Q: The target is a DUF1330 domain-containing protein from Alphaproteobacteria, possibly just one domain of it: MTAFYIARVDITDRETYAEYARIAPGTVIAHGGKYRVRDGRTKTLEGKENNARNVVIEFPSFAQAEAWYNSPEYQAIIPTRQEASESDHFIVEGYW

The starting binder is a nanobody, numbered sequentially along its chain: EVQLVESGGGLVQAGGSLRLSCVASGITISGLAFAWYRQPPGNERDWVATIFPSRTNYADSVKGRFTVSRDNAKNTLYLQMNSLEPEDTATYYCWDLDNKIWGQGTLVTVSS

Modelled complex:
């Protein structure tokens, strides 16, 4: 059953965030992840305006998404992301 | 071929200091990101520190005691380890985050 990592990121330091963003895709690919949304066009339909950077990554399984997030190579860059942004992050199981 | 070679490990008494080196060949380290990891005996590799061109980050367990740095002219990364504790005993590895290359490791043993 596929799973999705979803994040809504408000970048507060673009130069620092760019350093994280350069490395992060390689860690995702190493764990079988595929970006499905990476800061694509957003239109707010209801509620408060959302100008956040939206990220959706598909993983082959919930376990692989967890393994990626907890991997030594991804853990090494999380502090840089956290210093450069305010964000929500979670993993959800897909429906198929 | 890209290689990373760590050195500077050894036996040190608790409270002591060591400086580890990670010499890169086949690449130029300028503009790249590197990390130090350590693997305690019988355990998994743990993240220690990351150095980006613009900033460094440290694991909570080493903050204030360890400092990571780079010398682009010597194509070398450093890990300065101060106030060493027995819990710091591990094989230390450098990792090239851009090229995804591990060094071979250098053993640090901290005796009480």
């Amino acid at each position: 059953m596929t799973a999705f990592y979803i994040a809504r990121v408000d970048i507060t330091d673009r130069e620092t965030y760019a350093e994280y963003a350069r490395i992060a895709p390689g860690t995702v690919i190493a764990h079988g992840g595929k970006y499905r949304v990476r800061d694509g066009r957003t239109k707010t339909l209801e509620g408060k305006e959302n100008n956040a950077r939206n990220v959706v990554i598909e993983f082959p399984s919930f376990a692989q998404a967890e393994a990626w997030y907890n991997s030594p190579e991804y853990q090494a860059i999380i502090p840089t992301r956290q210093e450069a942004s305010e964000s929500d992050h979670f993993i959800v199981e897909g429906y198929w | 071929e890209v290689q990373l070679v760590e050195s500077g490990g050894g036996l040190v008494q608790a409270g002591g200091s060591l400086r580890l080196s990670c010499v890169a060949s086949g690449i130029t380290i300028s503009g790249l990101a590197f990390a130090w990891y350590r693997q305690p005996p019988g355990n998994e590799r743990d993240w220690v520190a990351t150095i980006f061109p613009s900033r460094t980050n440290y694991a909570d367990s080493v903050k204030g005691r360890f400092t990571v740095s780079r010398d682009n002219a010597k194509n070398t990364l450093y890990l300065q380890m101060n106030s060493l504790e027995p819990e710091d005993t591990a094989t230390y590895y450098c990792w090239d985050l851009d090229n995804k290359i591990w060094g071979q490791g250098t053993l640090v043993t901290v005796s009480s």

A: All structures and changes in binding described here are computed predictions, with no measurement behind them.

Q: The first step is Asp98Gly in the binder's CDR3, where the aspartate forms a salt bridge with the target's Arg22. What happens?

A: The design ranks far lower, and no reliable pose emerges. Glycine leaves nothing to reach the target and makes the loop more flexible, either of which could be costly. The starting design remains the template, the best so far on which each step builds.

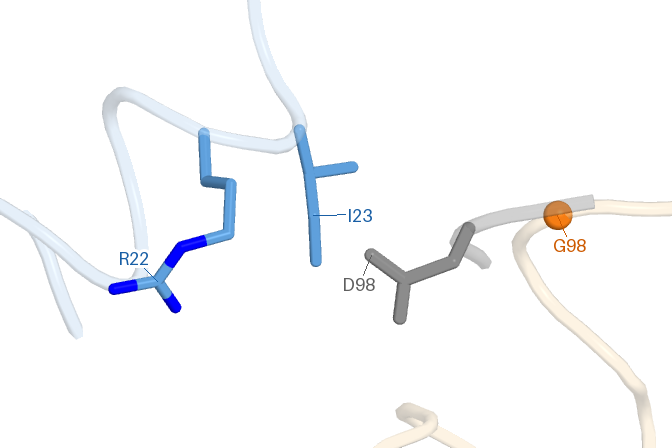
Asp98Gly near the target's Arg22 and Ile23, with the old side chain in gray, the new in orange and target residues in blue. Only one of the repeated predictions is pictured each time, with dashes for its possible hydrogen bonds; a bond that most other predictions lack is treated as absent in the text.

Q: What about Phe52Tyr in CDR2? The phenylalanine lies against the target's Glu19, Ile77 and Thr80.

A: This is predicted to impair binding severely, so Phe52 stays. The complex cannot be modelled with confidence. Tyrosine adds only a hydroxyl, which suggests a snug, partly hydrophobic site with no room or partner for that group.

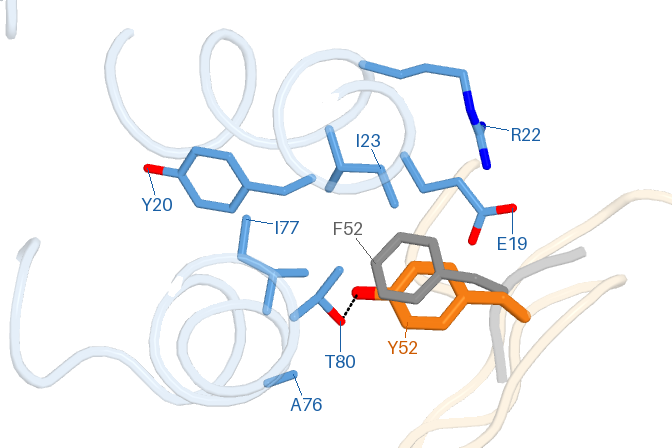
Phe52Tyr among target residues including Glu19, Ile23, Ile77 and Thr80.

Q: Next come Phe52Met, Asn57His and Asp98Tyr together. In CDR2, Asn57 touches the target's Pro79 and hydrogen-bonds to Thr80 and Glu83, while the other two have the contacts just described.

A: The modelled interaction gets stronger, and this becomes the template. Met52 meets the target's Glu19, Ile23 and Thr80. His57 rests against Pro79, Thr80 and Glu83, hydrogen-bonding to Thr80's side chain and backbone. Tyr98 trades the salt bridge for contact with Ile23, and the binder's Pro53 now touches Glu19. A flexible methionine and two rings may fit these helices more closely, but the credit cannot be divided.

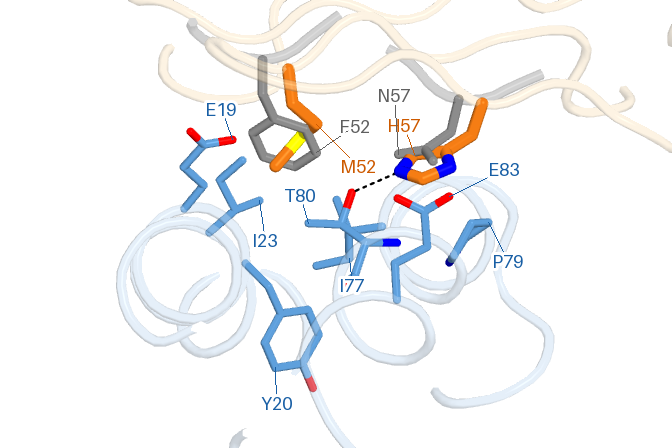
Phe52Met and Asn57His with target residues including Glu19, Ile23, Pro79, Thr80 and Glu83.

Q: Ser54 in CDR2 hydrogen-bonds to the target's Glu19 through both backbone and side chain. How does Ser54Thr fare?

A: It ranks about level, and the template keeps serine. Threonine retains a side-chain hydrogen bond to Glu19 and presses against it, but loses the backbone bond. The gain and loss may cancel.

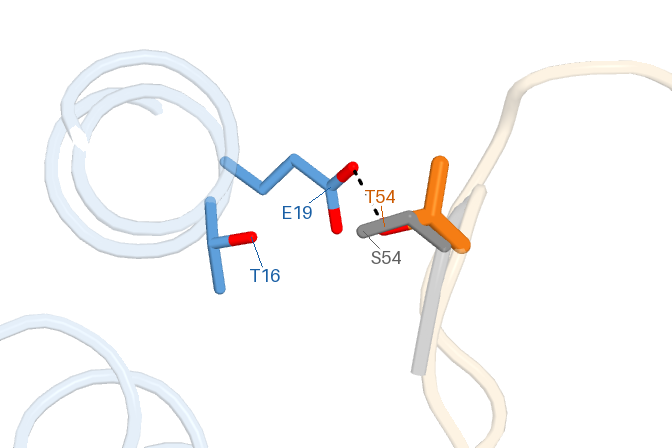
Ser54Thr beside the target's Thr16 and Glu19.

Q: And Met52Tyr, with the methionine touching the target's Glu19, Ile23 and Thr80?

A: The ranking falls sharply, with no dependable pose, and Met52 is retained. Tyrosine has now fared badly in two backgrounds, supporting the idea that a rigid ring with a polar tip fits poorly here.

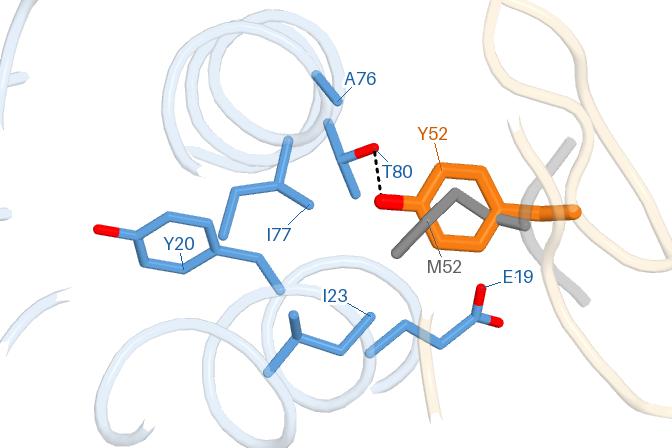
Met52Tyr surrounded by target residues including Glu19, Ile23, Ile77 and Thr80.

Q: In the template, CDR2's Arg55 forms salt bridges with the target's Asp13 and Glu83. What does Arg55His do?

A: The modelled interaction gets weaker, so the replacement is dropped. His55 instead touches the target's Thr16 and hydrogen-bonds to Glu19 and Thr80, while the binder's His57 loses its bond to Thr80's backbone. The salt bridges are gone, but the cost could also come from a ring settling where it disturbs its neighbours.

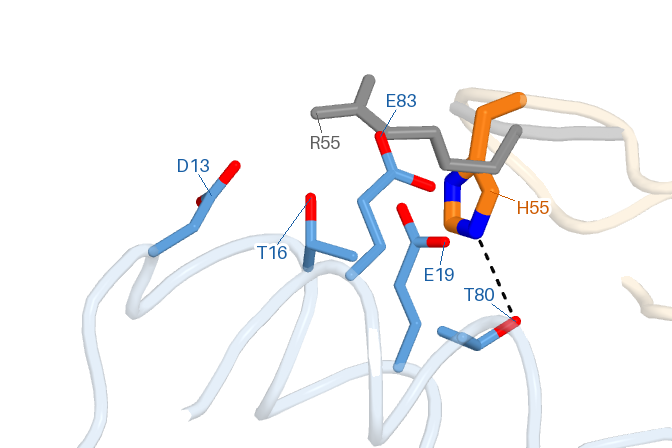
Arg55His with the target's Asp13, Thr16, Glu19, Thr80 and Glu83.

Q: The next step is Trp95Ala in CDR3, where the tryptophan only grazes the target's Glu73.

A: That is predicted to improve binding and is carried forward. Ala95 makes no lasting contact, but the binder's framework gains some: Tyr37 meets Glu73 and Ala76, and Trp47 meets Gln75. Tyr37 and His57 lose their hydrogen bonds to the backbones of Pro72 and Thr80, respectively. Removing the bulky ring probably lets the framework settle against this target helix.

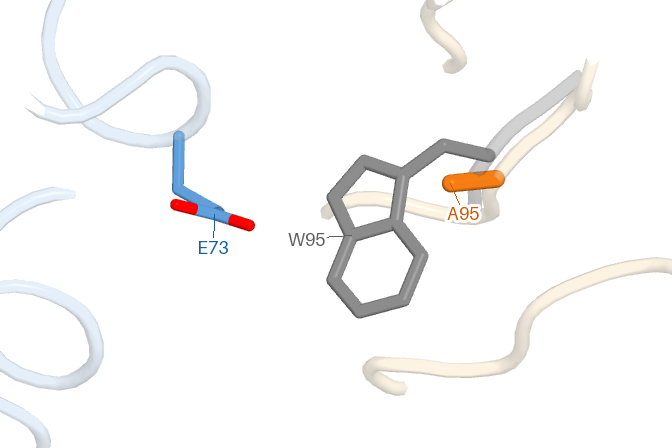
Trp95Ala opposite the target's Glu73.

Q: What about Leu32Lys and Ala33Ser in CDR1, along with Arg55Gly? Leu32 has no persistent target contact, and Ala33 just brushes Ile23. Arg55 pairs with the target's Asp13 and Glu83 and also leans on the latter.

A: The design ranks higher, and all three enter the template. Lys32 and Gly55 make no sustained contact, and Ser33 still only brushes Ile23. The binder's Met52 shifts from Ile23 to Ile77, Ser54 gains Thr16, and His57 lets go of Thr80. These contacts do not clearly explain the gain. Glycine may relax CDR2 in a way histidine cannot, though it is not tested alone. Arg55's salt bridges do appear dispensable here.

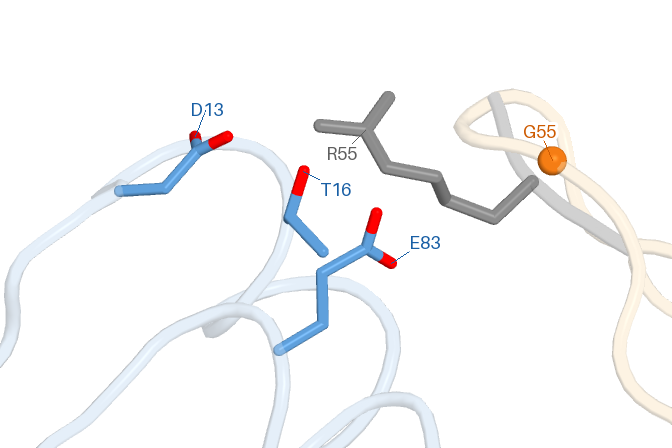
Arg55Gly with the target's Asp13, Thr16 and Glu83.

Q: Now take Pro53Arg, His57Ile and, in CDR3, Leu97Val. Pro53 touches the target's Glu19, His57 lies on Pro79 and Glu83 and hydrogen-bonds to the latter, and Leu97 meets Ile23.

A: Predicted binding is greatly impaired, and the template stands. With no trustworthy pose, the cause is open. Losing proline may loosen CDR2, isoleucine's side chain cannot hydrogen-bond, and valine has less reach than leucine.

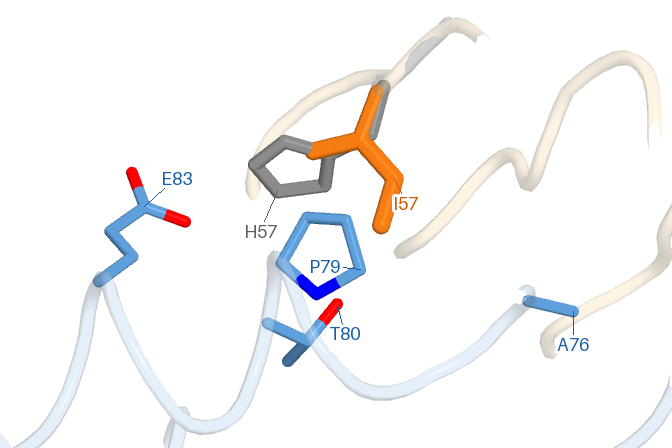
His57Ile, overlaid on the earlier design's pose, near the target's Ala76, Pro79, Thr80 and Glu83.

Q: How do Met52Leu, Ser54Thr and Tyr98Asp fare together? Met52 contacts the target's Glu19, Ile77 and Thr80. Ser54 touches Thr16 and bonds to Glu19, and Tyr98 now rests on Arg22.

A: They rank much lower and are discarded. Leu52 keeps only Thr80, which the binder's His57 also touches again. Thr54 contacts Glu15 and Glu19 but lacks the backbone bond, and Asp98 restores the Arg22 salt bridge. Since Ser54Thr alone made little difference earlier, suspicion falls more on leucine's poorer coverage or the loss of the tyrosine ring.

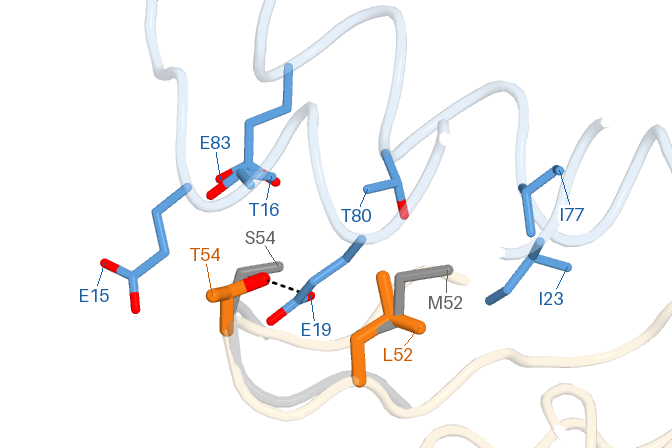
Ser54Thr and Met52Leu with target residues including Glu15, Glu19, Ile77 and Thr80.

Q: Another step combines Pro53Tyr, His57Ala and Tyr98Lys. The old residues meet the target at Glu19, at Pro79 and Glu83, and at Arg22, respectively.

A: The modelled interaction gets far weaker, with no convincing pose, and nothing is kept. Alanine gives up the histidine's ring and hydrogen bond, lysine may be repelled by Arg22, and tyrosine may reshape CDR2. Any of these could contribute.

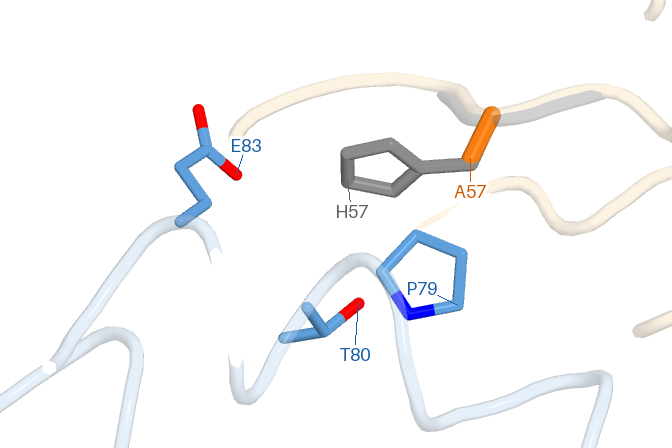
His57Ala, superimposed on the earlier design's pose, beside the target's Pro79, Thr80 and Glu83.

Q: What does Leu97Ala do alone, given the leucine's contact with the target's Ile23?

A: It ranks far below the template, which keeps Leu97. Alanine still touches Ile23, but the rest of CDR3 shifts: Tyr98 moves from the target's Arg22 to Ile23, Asn99 meets Glu73, and Lys100 loses its hydrogen bond to Gly26's backbone. Leucine's bulk probably both covers a hydrophobic patch and positions the loop.

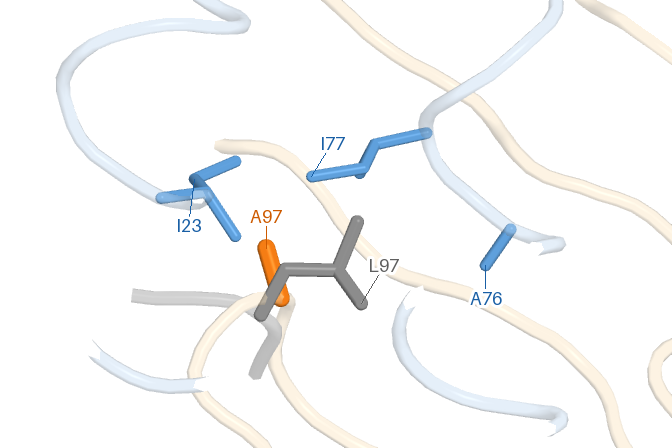
Leu97Ala with the target's Ile23, Ala76 and Ile77.

Q: Consider Ser54Arg, Leu97Val and Lys100Leu. Ser54 engages the target's Thr16 and Glu19, Leu97 sits on Ile23, and CDR3's Lys100 bonds to the backbone of Gly26.

A: The combination is predicted to impair binding heavily and is set aside. Arg54 forms salt bridges with the target's Asp13 and Glu15, hydrogen-bonds to Thr16 and keeps the backbone bond to Glu19. Val97 still touches Ile23, Leu100 turns to Glu73, and the binder's Trp47 loses Pro72. The new charge pairs may not make up for a less well anchored CDR3.

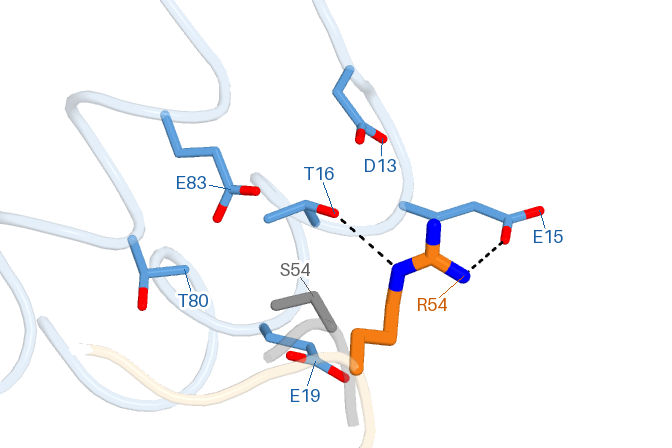
Ser54Arg among target residues including Asp13, Glu15, Thr16 and Glu19.

Q: And Ala95Trp, Tyr98Asp and Lys100Phe? Ala95 has no regular target contact, Tyr98 lies against Arg22, and Lys100 bonds to Gly26's backbone.

A: This ranks much lower, leaving the template unchanged. Trp95 skims the target's Glu73, Asp98 pairs with Arg22, and Phe100 lies on Gly26 and Thr27. The binder's Leu97 gains Ile77. Tyr37 regains its bond to Pro72's backbone but loses Glu73 and Ala76, while Trp47 loses Pro72. That partly reverses the effects of Trp95Ala, so the tryptophan plausibly shares the blame.

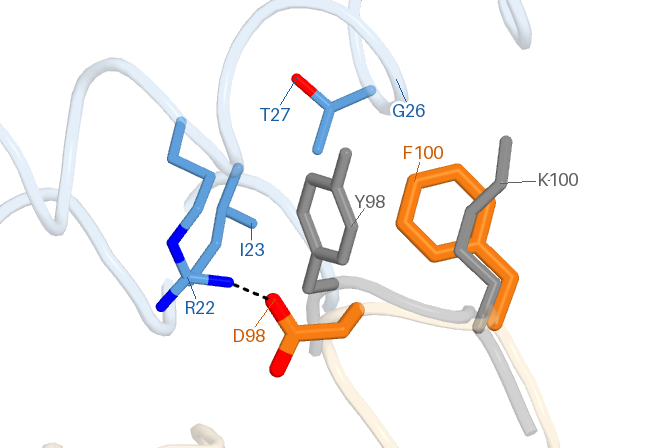
Lys100Phe and Tyr98Asp with the target's Arg22, Ile23, Gly26 and Thr27.

Q: What happens with Met52Glu, Ser54Ala and Tyr98Ala? Met52 lies against the target's Glu19, Ile77 and Thr80, Ser54 engages Thr16 and Glu19, and Tyr98 covers Arg22.

A: A large drop in predicted binding rules the set out, and its pose is uncertain. Glutamate would put negative charge beside Glu19 in a partly hydrophobic site, while the alanines remove a hydrogen-bonding hydroxyl and an aromatic surface. Their effects cannot be separated.

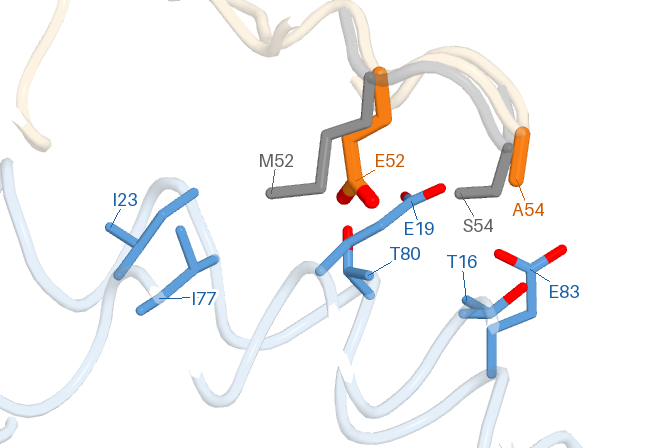
Met52Glu and Ser54Ala, placed on the earlier design's pose, with target residues including Thr16, Glu19, Ile77 and Thr80.

Q: How about Ala35Ser in CDR1, with Leu97Phe and Tyr98His? Ala35 scarcely reaches the target's Ala76, Leu97 contacts Ile23, and Tyr98 contacts Arg22.

A: The modelled interaction gets much weaker, so the template holds. Ser35 remains marginal, Phe97 spreads over Arg22 and Ile23, and His98 hardly reaches Arg22. The binder's Tyr37 loses Ala76, and Lys100 loses its bond to Gly26. Phenylalanine may crowd the loop while histidine covers less than tyrosine, though neither is isolated.

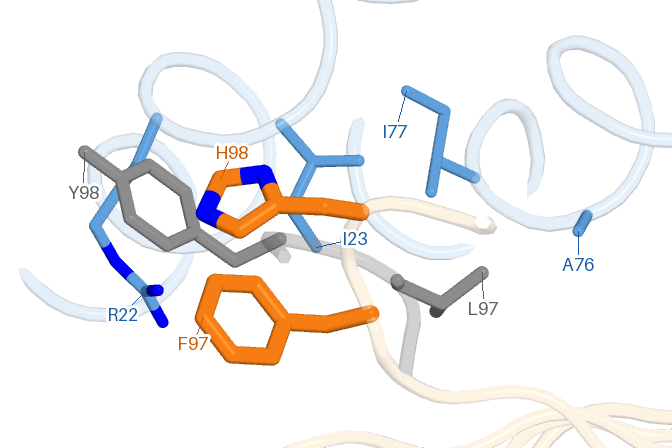
Leu97Phe and Tyr98His near the target's Arg22, Ile23, Ala76 and Ile77.

Q: Which design comes out best overall?

A: The template carrying Leu32Lys, Ala33Ser, Phe52Met, Arg55Gly, Asn57His, Trp95Ala and Asp98Tyr ranks far higher than the start, with a confidently predicted interface. Its sequence is: EVQLVESGGGLVQAGGSLRLSCVASGITISGKSFAWYRQPPGNERDWVATIMPSGTHYADSVKGRFTVSRDNAKNTLYLQMNSLEPEDTATYYCADLYNKIWGQGTLVTVSS

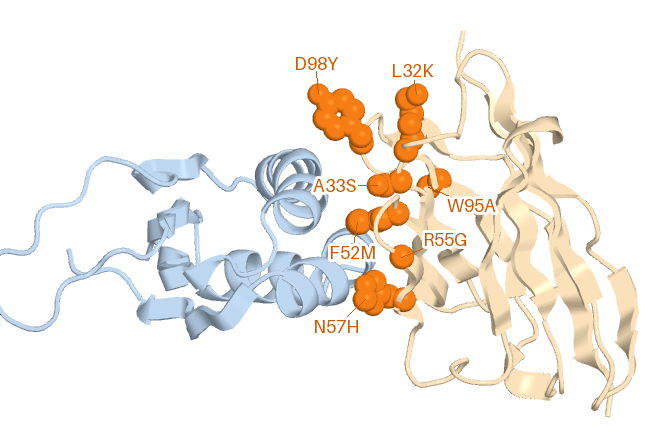
The whole final complex, with the target pale blue, the binder pale orange and side chains that differ from the start as orange spheres.

Q: What does this target want from a binder?

A: The predictions favor a close fit across its helices. On the stretch from the target's Pro72 to Glu83, the binder's aromatic Tyr37, Trp47 and Trp102 supply broad contact, helped by a small residue at 95. Thr50 hydrogen-bonds to Ala76's backbone, and His57 offers a ring to Pro79 and a hydrogen bond to Glu83. Position 52 suits a hydrophobic side chain such as methionine, spanning Glu19, Ile77 and Thr80.

On the other side, Pro53 and a small hydroxyl-bearing residue at 54 meet the target's Glu19. CDR3 does best with leucine at 97 against Ile23, tyrosine at 98 against Arg22, and Lys100 bonding to Gly26's backbone, though support for several of these choices comes only from combined replacements.

The predictions argue against tyrosine at 52, histidine at 55, tryptophan at 95, alanine at 97 and glycine at 98. Salt bridges alone are a poor guide, since the best design gives them up and none of the steps that add them ranks higher.